A phenylalanine in a loop, its aromatic ring offered alongside a surface rich in arginines, was the most distinctive residue of this site on a TfoX/Sxy family protein from the Terrabacteria group.

Here was the target: MESPRLIQSHSAEAAFAELVERYRGRPGVTTGTGFGASPGLRIAGRIFAMLIQGSLVVKLPAARVDELLTSGVGQPFDAGRGRPMREWVTIPESSLGEWRPLTAEAFAFVSDRR

And here was the starting minibinder, 73 residues long: GSVYLTKKERSLLFDLELAVDDYTDEELREMAREYAPDASREDLDAIIYTARQYFPEGDYEIVKKEILKILAQ

The predicted pose of the binder on its target:
């Protein structure tokens, strides 16, 4: 008999859903990743946050991405090309406490990008 | 209109959207060539132009329609 505790694998999904609700009413904010199958957030049609394989993926300035990689809070994101992207970073569920503030940084970064 | 996307086509469009502000033209061309190995240089460049022109504007249906049209040639 499987334990209800094993359903814990949904906690990243629930946490991201709560992030989505924080942004859903804001002007220009939509959900989804367009052609991707993953949950996501867009501002003025541009993706700033996604949930991919249980981790948050956010778009941030390259220097900020470098800081997060150096600290171990984030991991490289390469979209399967073997080359880490400069302005995207993966924030694993083990860093769940960083999800809210980093998503806010991403929203600001992408919003200001004309 | 709206066209059903194969898994590979969806992956290409998603990858292009994420990479359009980060990758060079050559890197984007190499990405598109994985999905269209027989495409001419002109067709690959048209895919890149379409991605750079419309993804920043959030025009997903235009991107889908134009890139799929090029891939069907």

Every structure, and every judgment that a mutation raised, lowered or preserved binding, came from computation rather than measurement.

At the outset, the binder's first helix lay across the site. Its Leu13 and Phe14 met that target phenylalanine, Phe35, and its Leu18 sat among the target's Met50, Phe77, Met85 and Trp88. Nearby acidic binder residues faced the target's positive charges. Each variant was built on the best design so far, the parent sequence.

Relative to the starting sequence, L18F+F55Y greatly weakened the predicted association with the target. In the first helix, Phe18 gave up leucine's contact with target Met85 and its backbone hydrogen bond to Trp88. The binder's loop residue 55 left target Phe35, and the whole binder moved. Added bulk at either position may have spoiled the fit.

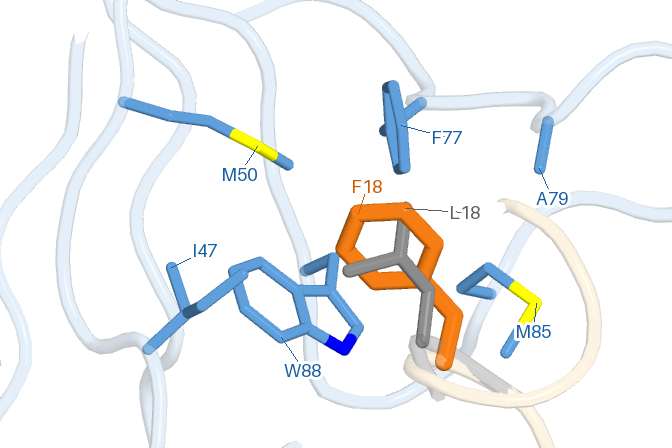
L18F, with the old side chain in gray, the new one in orange, and target residues including Met50, Phe77, Met85 and Trp88 in blue. Only one of the repeated predictions is pictured each time, with dashes for its possible hydrogen bonds; a bond that most other predictions lack is treated as absent in the text.

It seemed that D15L+D21Q left predicted affinity far lower. Asp15, in the first helix, had formed a salt bridge with target Arg81, and Asp21, in the following loop, with target Lys59. Neutral replacements could form neither, and new bridges from binder Asp22 to target Lys59 and Arg113 apparently did not compensate.

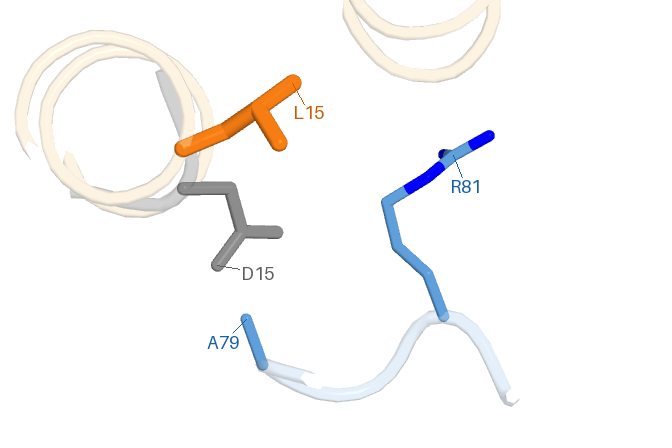
D15L beside target Ala79 and Arg81.

With L12F+D15E+V20W+I70Y in place, the target was predicted to be engaged better than by the parent sequence. Glu15, a methylene longer than aspartate, kept the bridge to target Arg81 while also resting against that arginine and Ala79. Trp20 reached from its loop to target Arg46, where valine had made no lasting contact, and binder Glu17 gained hydrogen bonds to the target backbone at Gly34 and Phe35. The binder's helical positions 12 and 70 stayed off the interface. No mutation could be credited alone, and all four were carried forward.

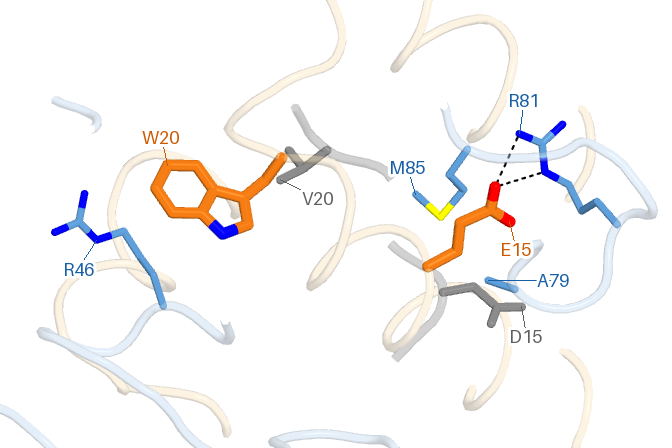
D15E+V20W with target Arg46, Ala79, Arg81 and Met85.

When E15D+L18Q was introduced, the modelled complex was much weaker. The shorter Asp15 still touched target Ala79 but lost Arg81. Gln18 kept leucine's neighbors and backbone hydrogen bond, yet placed a polar amide among hydrophobic side chains, where shedding its water was probably costly.

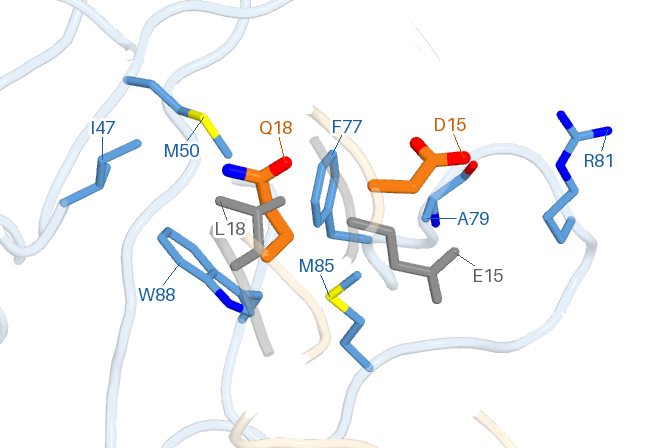
L18Q+E15D with target Met50, Phe77, Ala79, Arg81 and Trp88.

L18V+D21H, applied to the parent sequence, yielded a binder predicted to be looser. The smaller Val18 no longer reached target Met50 or Phe77, which suggested an underfilled pocket. His21 traded the salt bridge with target Lys59 for a hydrogen bond to the target's Glu87 and contact with its Arg113.

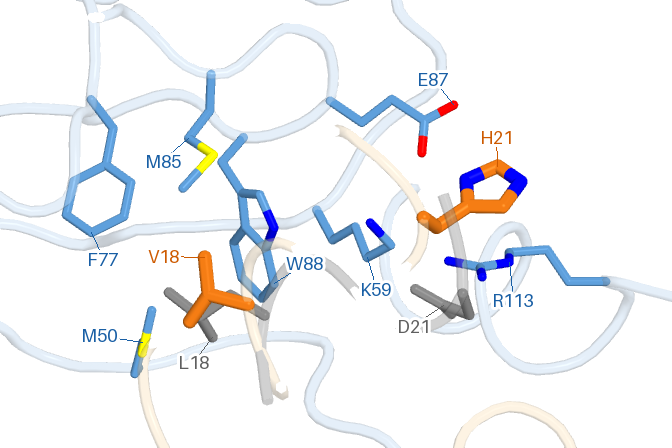
L18V+D21H with target Met50, Lys59, Phe77, Glu87 and Arg113.

For D21G+Y35N, the computed effect on binding was unfavorable. Gly21 had no side chain to pair with target Lys59, and Asn35, in the binder's second helix, only grazed target Arg81, against which the tyrosine had rested. Either loss could have mattered.

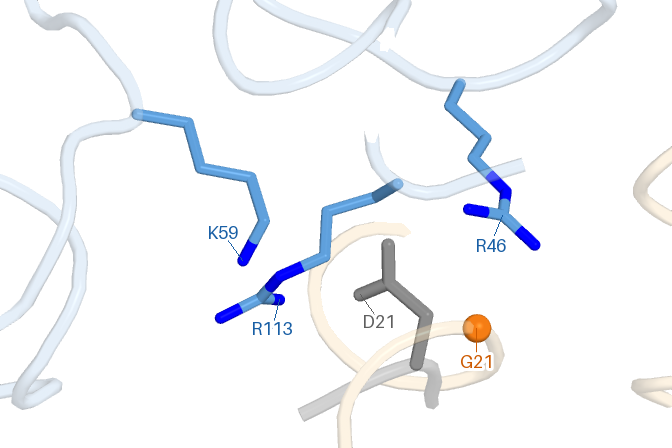
D21G near target Arg46, Lys59 and Arg113.

Relative to the parent sequence, A32T+D59V strengthened the predicted association. These positions, in the second and fourth helices, made no sustained contact with the target before or after. Elsewhere, binder Glu17 gained a salt bridge to target Arg42, binder Leu18 a backbone hydrogen bond to target Lys59, and binder Thr50 a contact with target Phe35, while some other contacts lapsed. The benefit was presumably indirect, and both mutations joined the parent sequence.

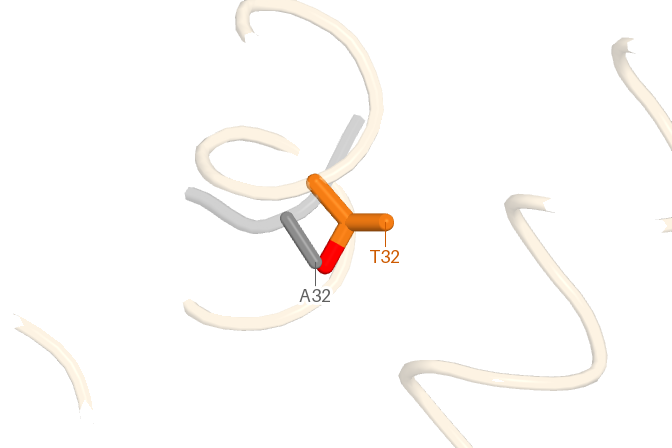
A32T, with no target residue near enough to draw.

R10I+F14L appeared to leave computed affinity much lower. Within the first helix, Arg10 had only brushed target Phe35, whereas Phe14 had lain against the target's Phe35, Gly36 and Met50. Neither replacement held on to the target. Losing the aromatic ring looked the likelier cause, although it was not tested alone.

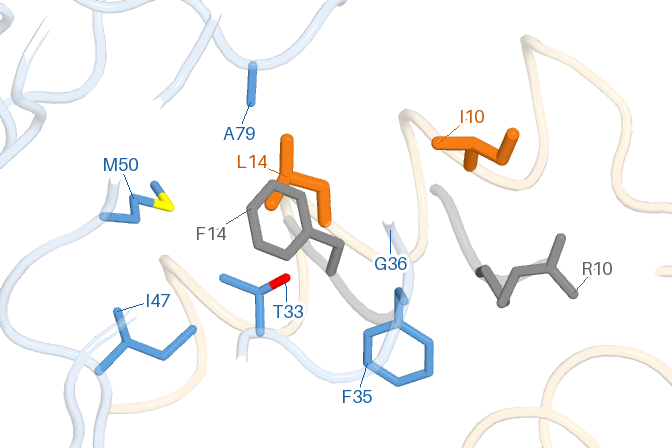
F14L+R10I with target Phe35, Gly36, Ile47 and Met50.

With L71M in place, the target was engaged about as well as by the parent sequence, according to the prediction. One hydrophobic side chain replaced another in the fourth helix, both out of contact with the target. The parent sequence kept its leucine.

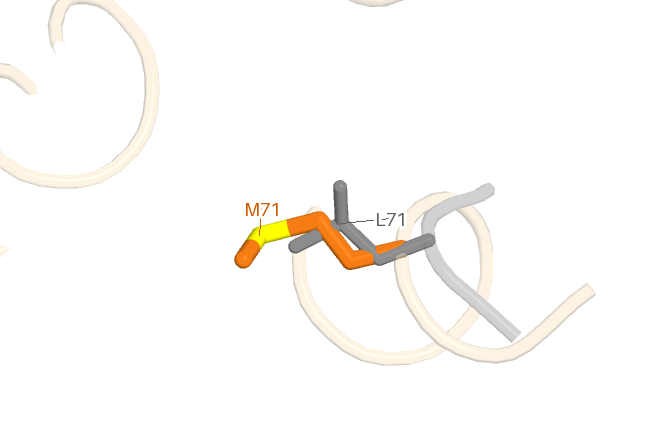
L71M, with no target residue within drawing distance.

When L5A+E15S+E17A+M31L was introduced, the predicted complex was far weaker. Ser15 and Ala17 surrendered the salt bridges to target Arg81 and Arg42, and Ala5, in the binder's opening loop, fell short of target Phe35. Leu31, in the second helix, still touched target Arg81. Stripping charge from the first helix plausibly contributed to the loss.

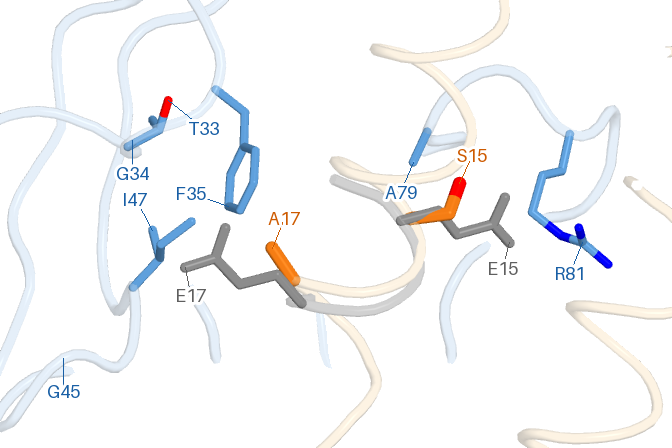
E17A+E15S with target Phe35, Ile47, Ala79 and Arg81.

D22I, applied alone, yielded a binder predicted to be far looser. From the loop after the first helix, Asp22 had held target Arg86 through both a salt bridge and a backbone hydrogen bond. Isoleucine could not supply that charge, but the variant could not be placed reliably on the target, so the structural explanation remained uncertain.

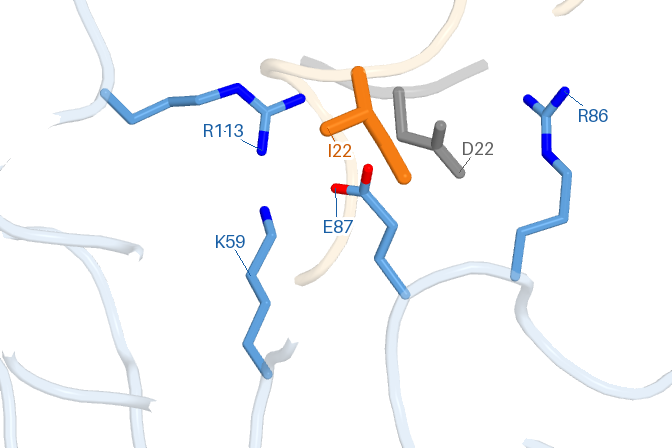
D22I with target Lys59, Arg86, Glu87 and Arg113.

For F14Y+E17D+D22N+E27L, the predicted effect on binding was strongly unfavorable. Tyr14 retained the old ring's contacts and added target Ala79, while Asp17 kept target Arg42 but lost Ile47 and the hydrogen bond to the Phe35 backbone. Asn22 and the second helix's Leu27 both gave up salt bridges to target Arg86, perhaps an important part of the cost.

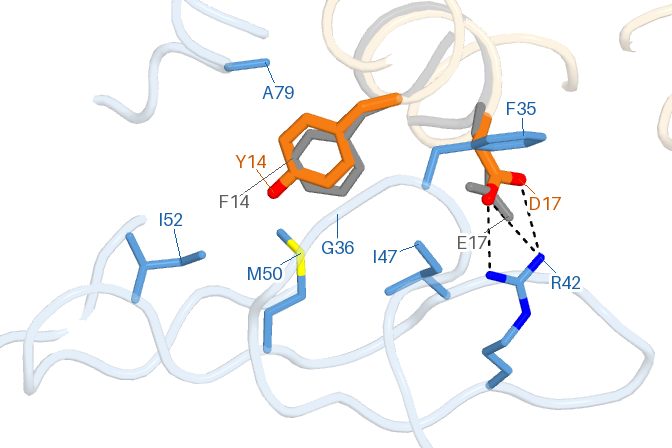
F14Y+E17D with target Phe35, Arg42, Ile47, Met50 and Ala79.

Compared with the parent sequence, R10D+E15P+E30T+F55M sharply weakened the modelled association. Asp10 did touch target Phe35, but Met55 left it. Pro15 lost the bridge to target Arg81, and Thr30, in the second helix, the bridge to target Arg83. The binder sat differently, possibly because proline, lacking an amide hydrogen, disturbed the first helix.

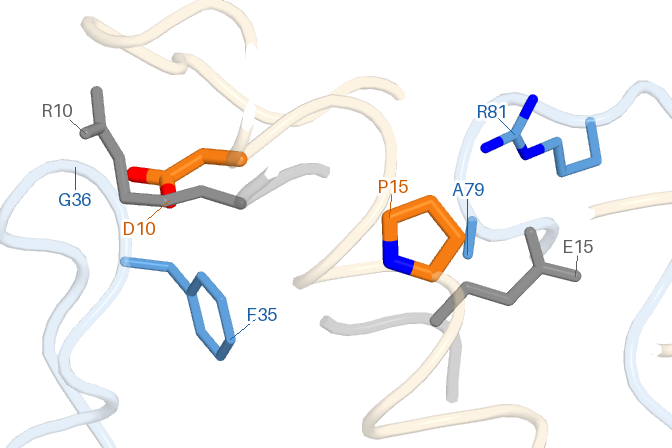
E15P+R10D with target Phe35, Gly36, Ala79 and Arg81.

It seemed that E17D+L18A+Y23W+M31W left expected affinity far lower. Asp17 lost its polar bonds to target Arg42 and Phe35, and Ala18 retained only Trp88 of the target's pocket, probably leaving a cavity. In the binder's loop, Trp23 settled against target Arg83 and Met85, while binder Trp31 lost methionine's contact with target Arg81.

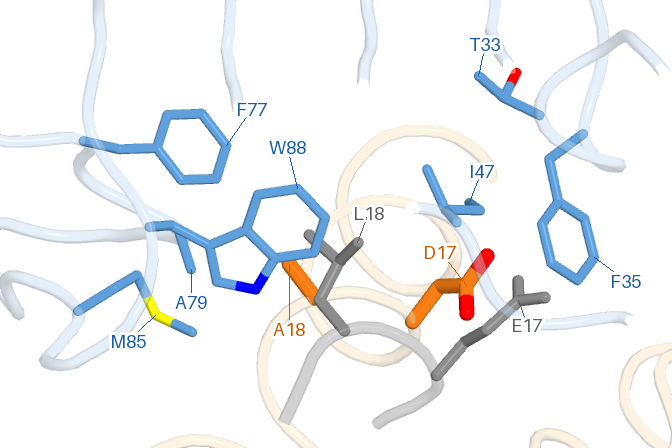
L18A+E17D with target Phe35, Ile47, Phe77, Met85 and Trp88.

With E15W+D21L in place, predicted engagement of the target was much worse than with the parent sequence. Trp15 spread over target Ala79, Arg81 and Met85, and Leu21 stayed against target Arg113. However, the salt bridges from these positions to the target's Arg81, Lys59 and Arg113 were gone. Nonpolar contact was apparently a poor substitute for complementary charge.

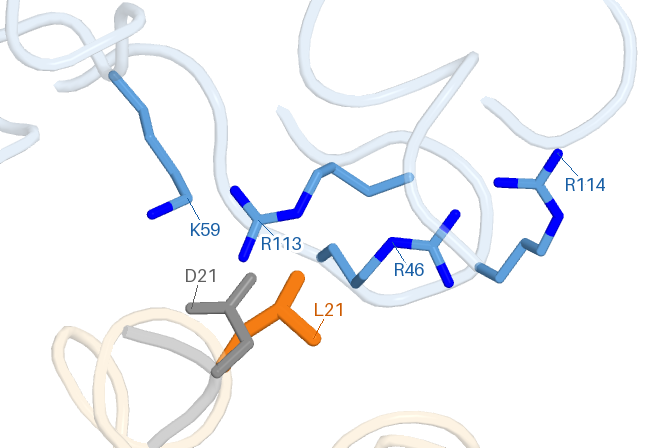
D21L with target Arg46, Lys59, Arg113 and Arg114.

When L13F+F14L+E15Q+D22N was introduced, the computed complex was much weaker. Phe13 maintained contact with target Phe35, but Leu14 merely skimmed the surface. Gln15 and Asn22, close in shape to the acids they replaced, lost the bridges to target Arg81 and Arg86, which hinted that the charge itself mattered.

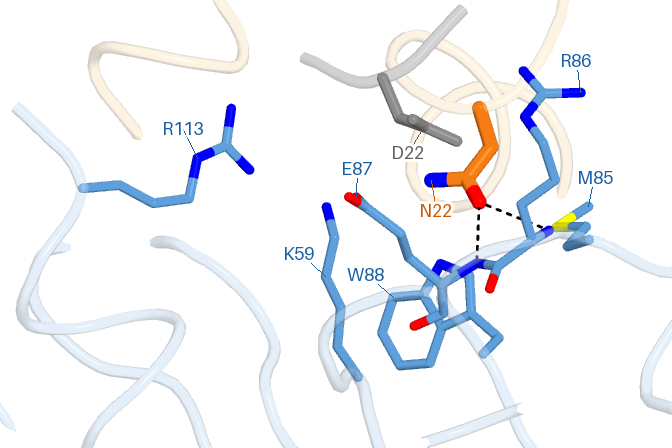
D22N with target Lys59, Arg86, Glu87 and Arg113.

E15N+E17D+Y60P+K64P, applied to the parent sequence, gave a far looser binder in the prediction. Asn15 exchanged the bridge to target Arg81 for a hydrogen bond to the backbone of target Ala79, and Asp17 lost its bond to the backbone of target Phe35. Binder positions 60 and 64 were by then off the interface, but prolines there may have distorted the fourth helix, and the binder changed position.

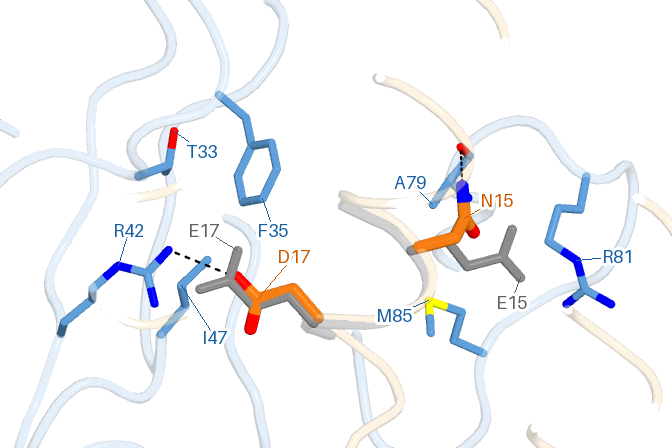
E17D+E15N with target Phe35, Arg42, Ala79 and Arg81.

For A39L, the predicted effect on binding was favorable, and the mutation was kept. Neither alanine nor leucine at this loop position made lasting contact with the target, although the binder's Glu34 and Tyr35 now leaned against target Arg81. Leucine may have adjusted the second helix, but its own contacts did not explain the gain.

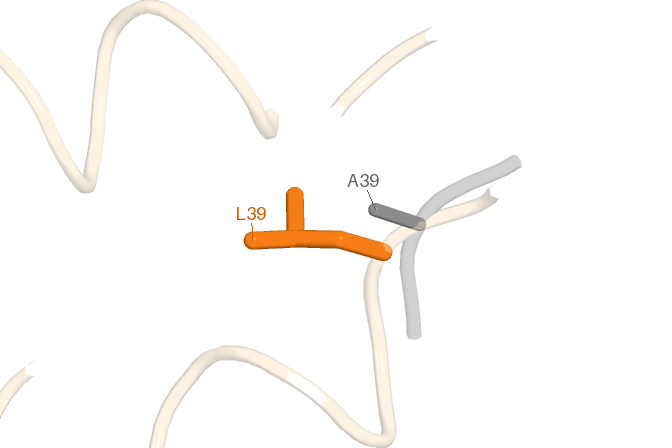
A39L, with no target residue close enough to show.

The best design overall thus carried L12F+D15E+V20W+A32T+A39L+D59V+I70Y. It was predicted to bind far better than the starting sequence, through a confidently modelled interface.

Its sequence was: GSVYLTKKERSFLFELELAWDDYTDEELREMTREYAPDLSREDLDAIIYTARQYFPEGVYEIVKKEILKYLAQ

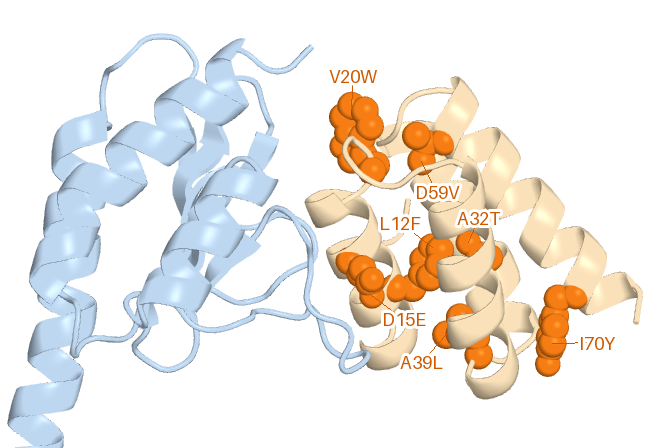
The whole final complex, with the target in pale blue, the binder in pale orange, and side chains that differ from the start as orange spheres.

So what did this target want? The predictions favored a hydrophobic center on the binder's first helix: an aromatic ring at position 14 against target Phe35, Gly36 and Met50, and leucine at 18 among target Met50, Phe77, Met85 and Trp88. The binder's Leu5, Arg10, Leu13, Thr50, Tyr54 and Phe55 completed the surroundings of target Phe35, and binder Trp20 rested against target Arg46.

Around that center, they favored acids on the binder: glutamate at 15 for target Arg81, glutamate at 17 for target Arg42 and the Phe35 backbone, aspartate at 21 for target Lys59 and Arg113, and aspartate at 22, supported by Glu27, for target Arg86. Positions outside the interface also offered predicted gains.

They argued against neutralizing those acids, shortening the glutamates at 15 and 17, putting leucine at 14, making 18 larger, smaller or polar, and placing proline in a helix. Of these warnings, only the one at position 22 rested on a lone mutation, and the rest were inferred from mutations made together.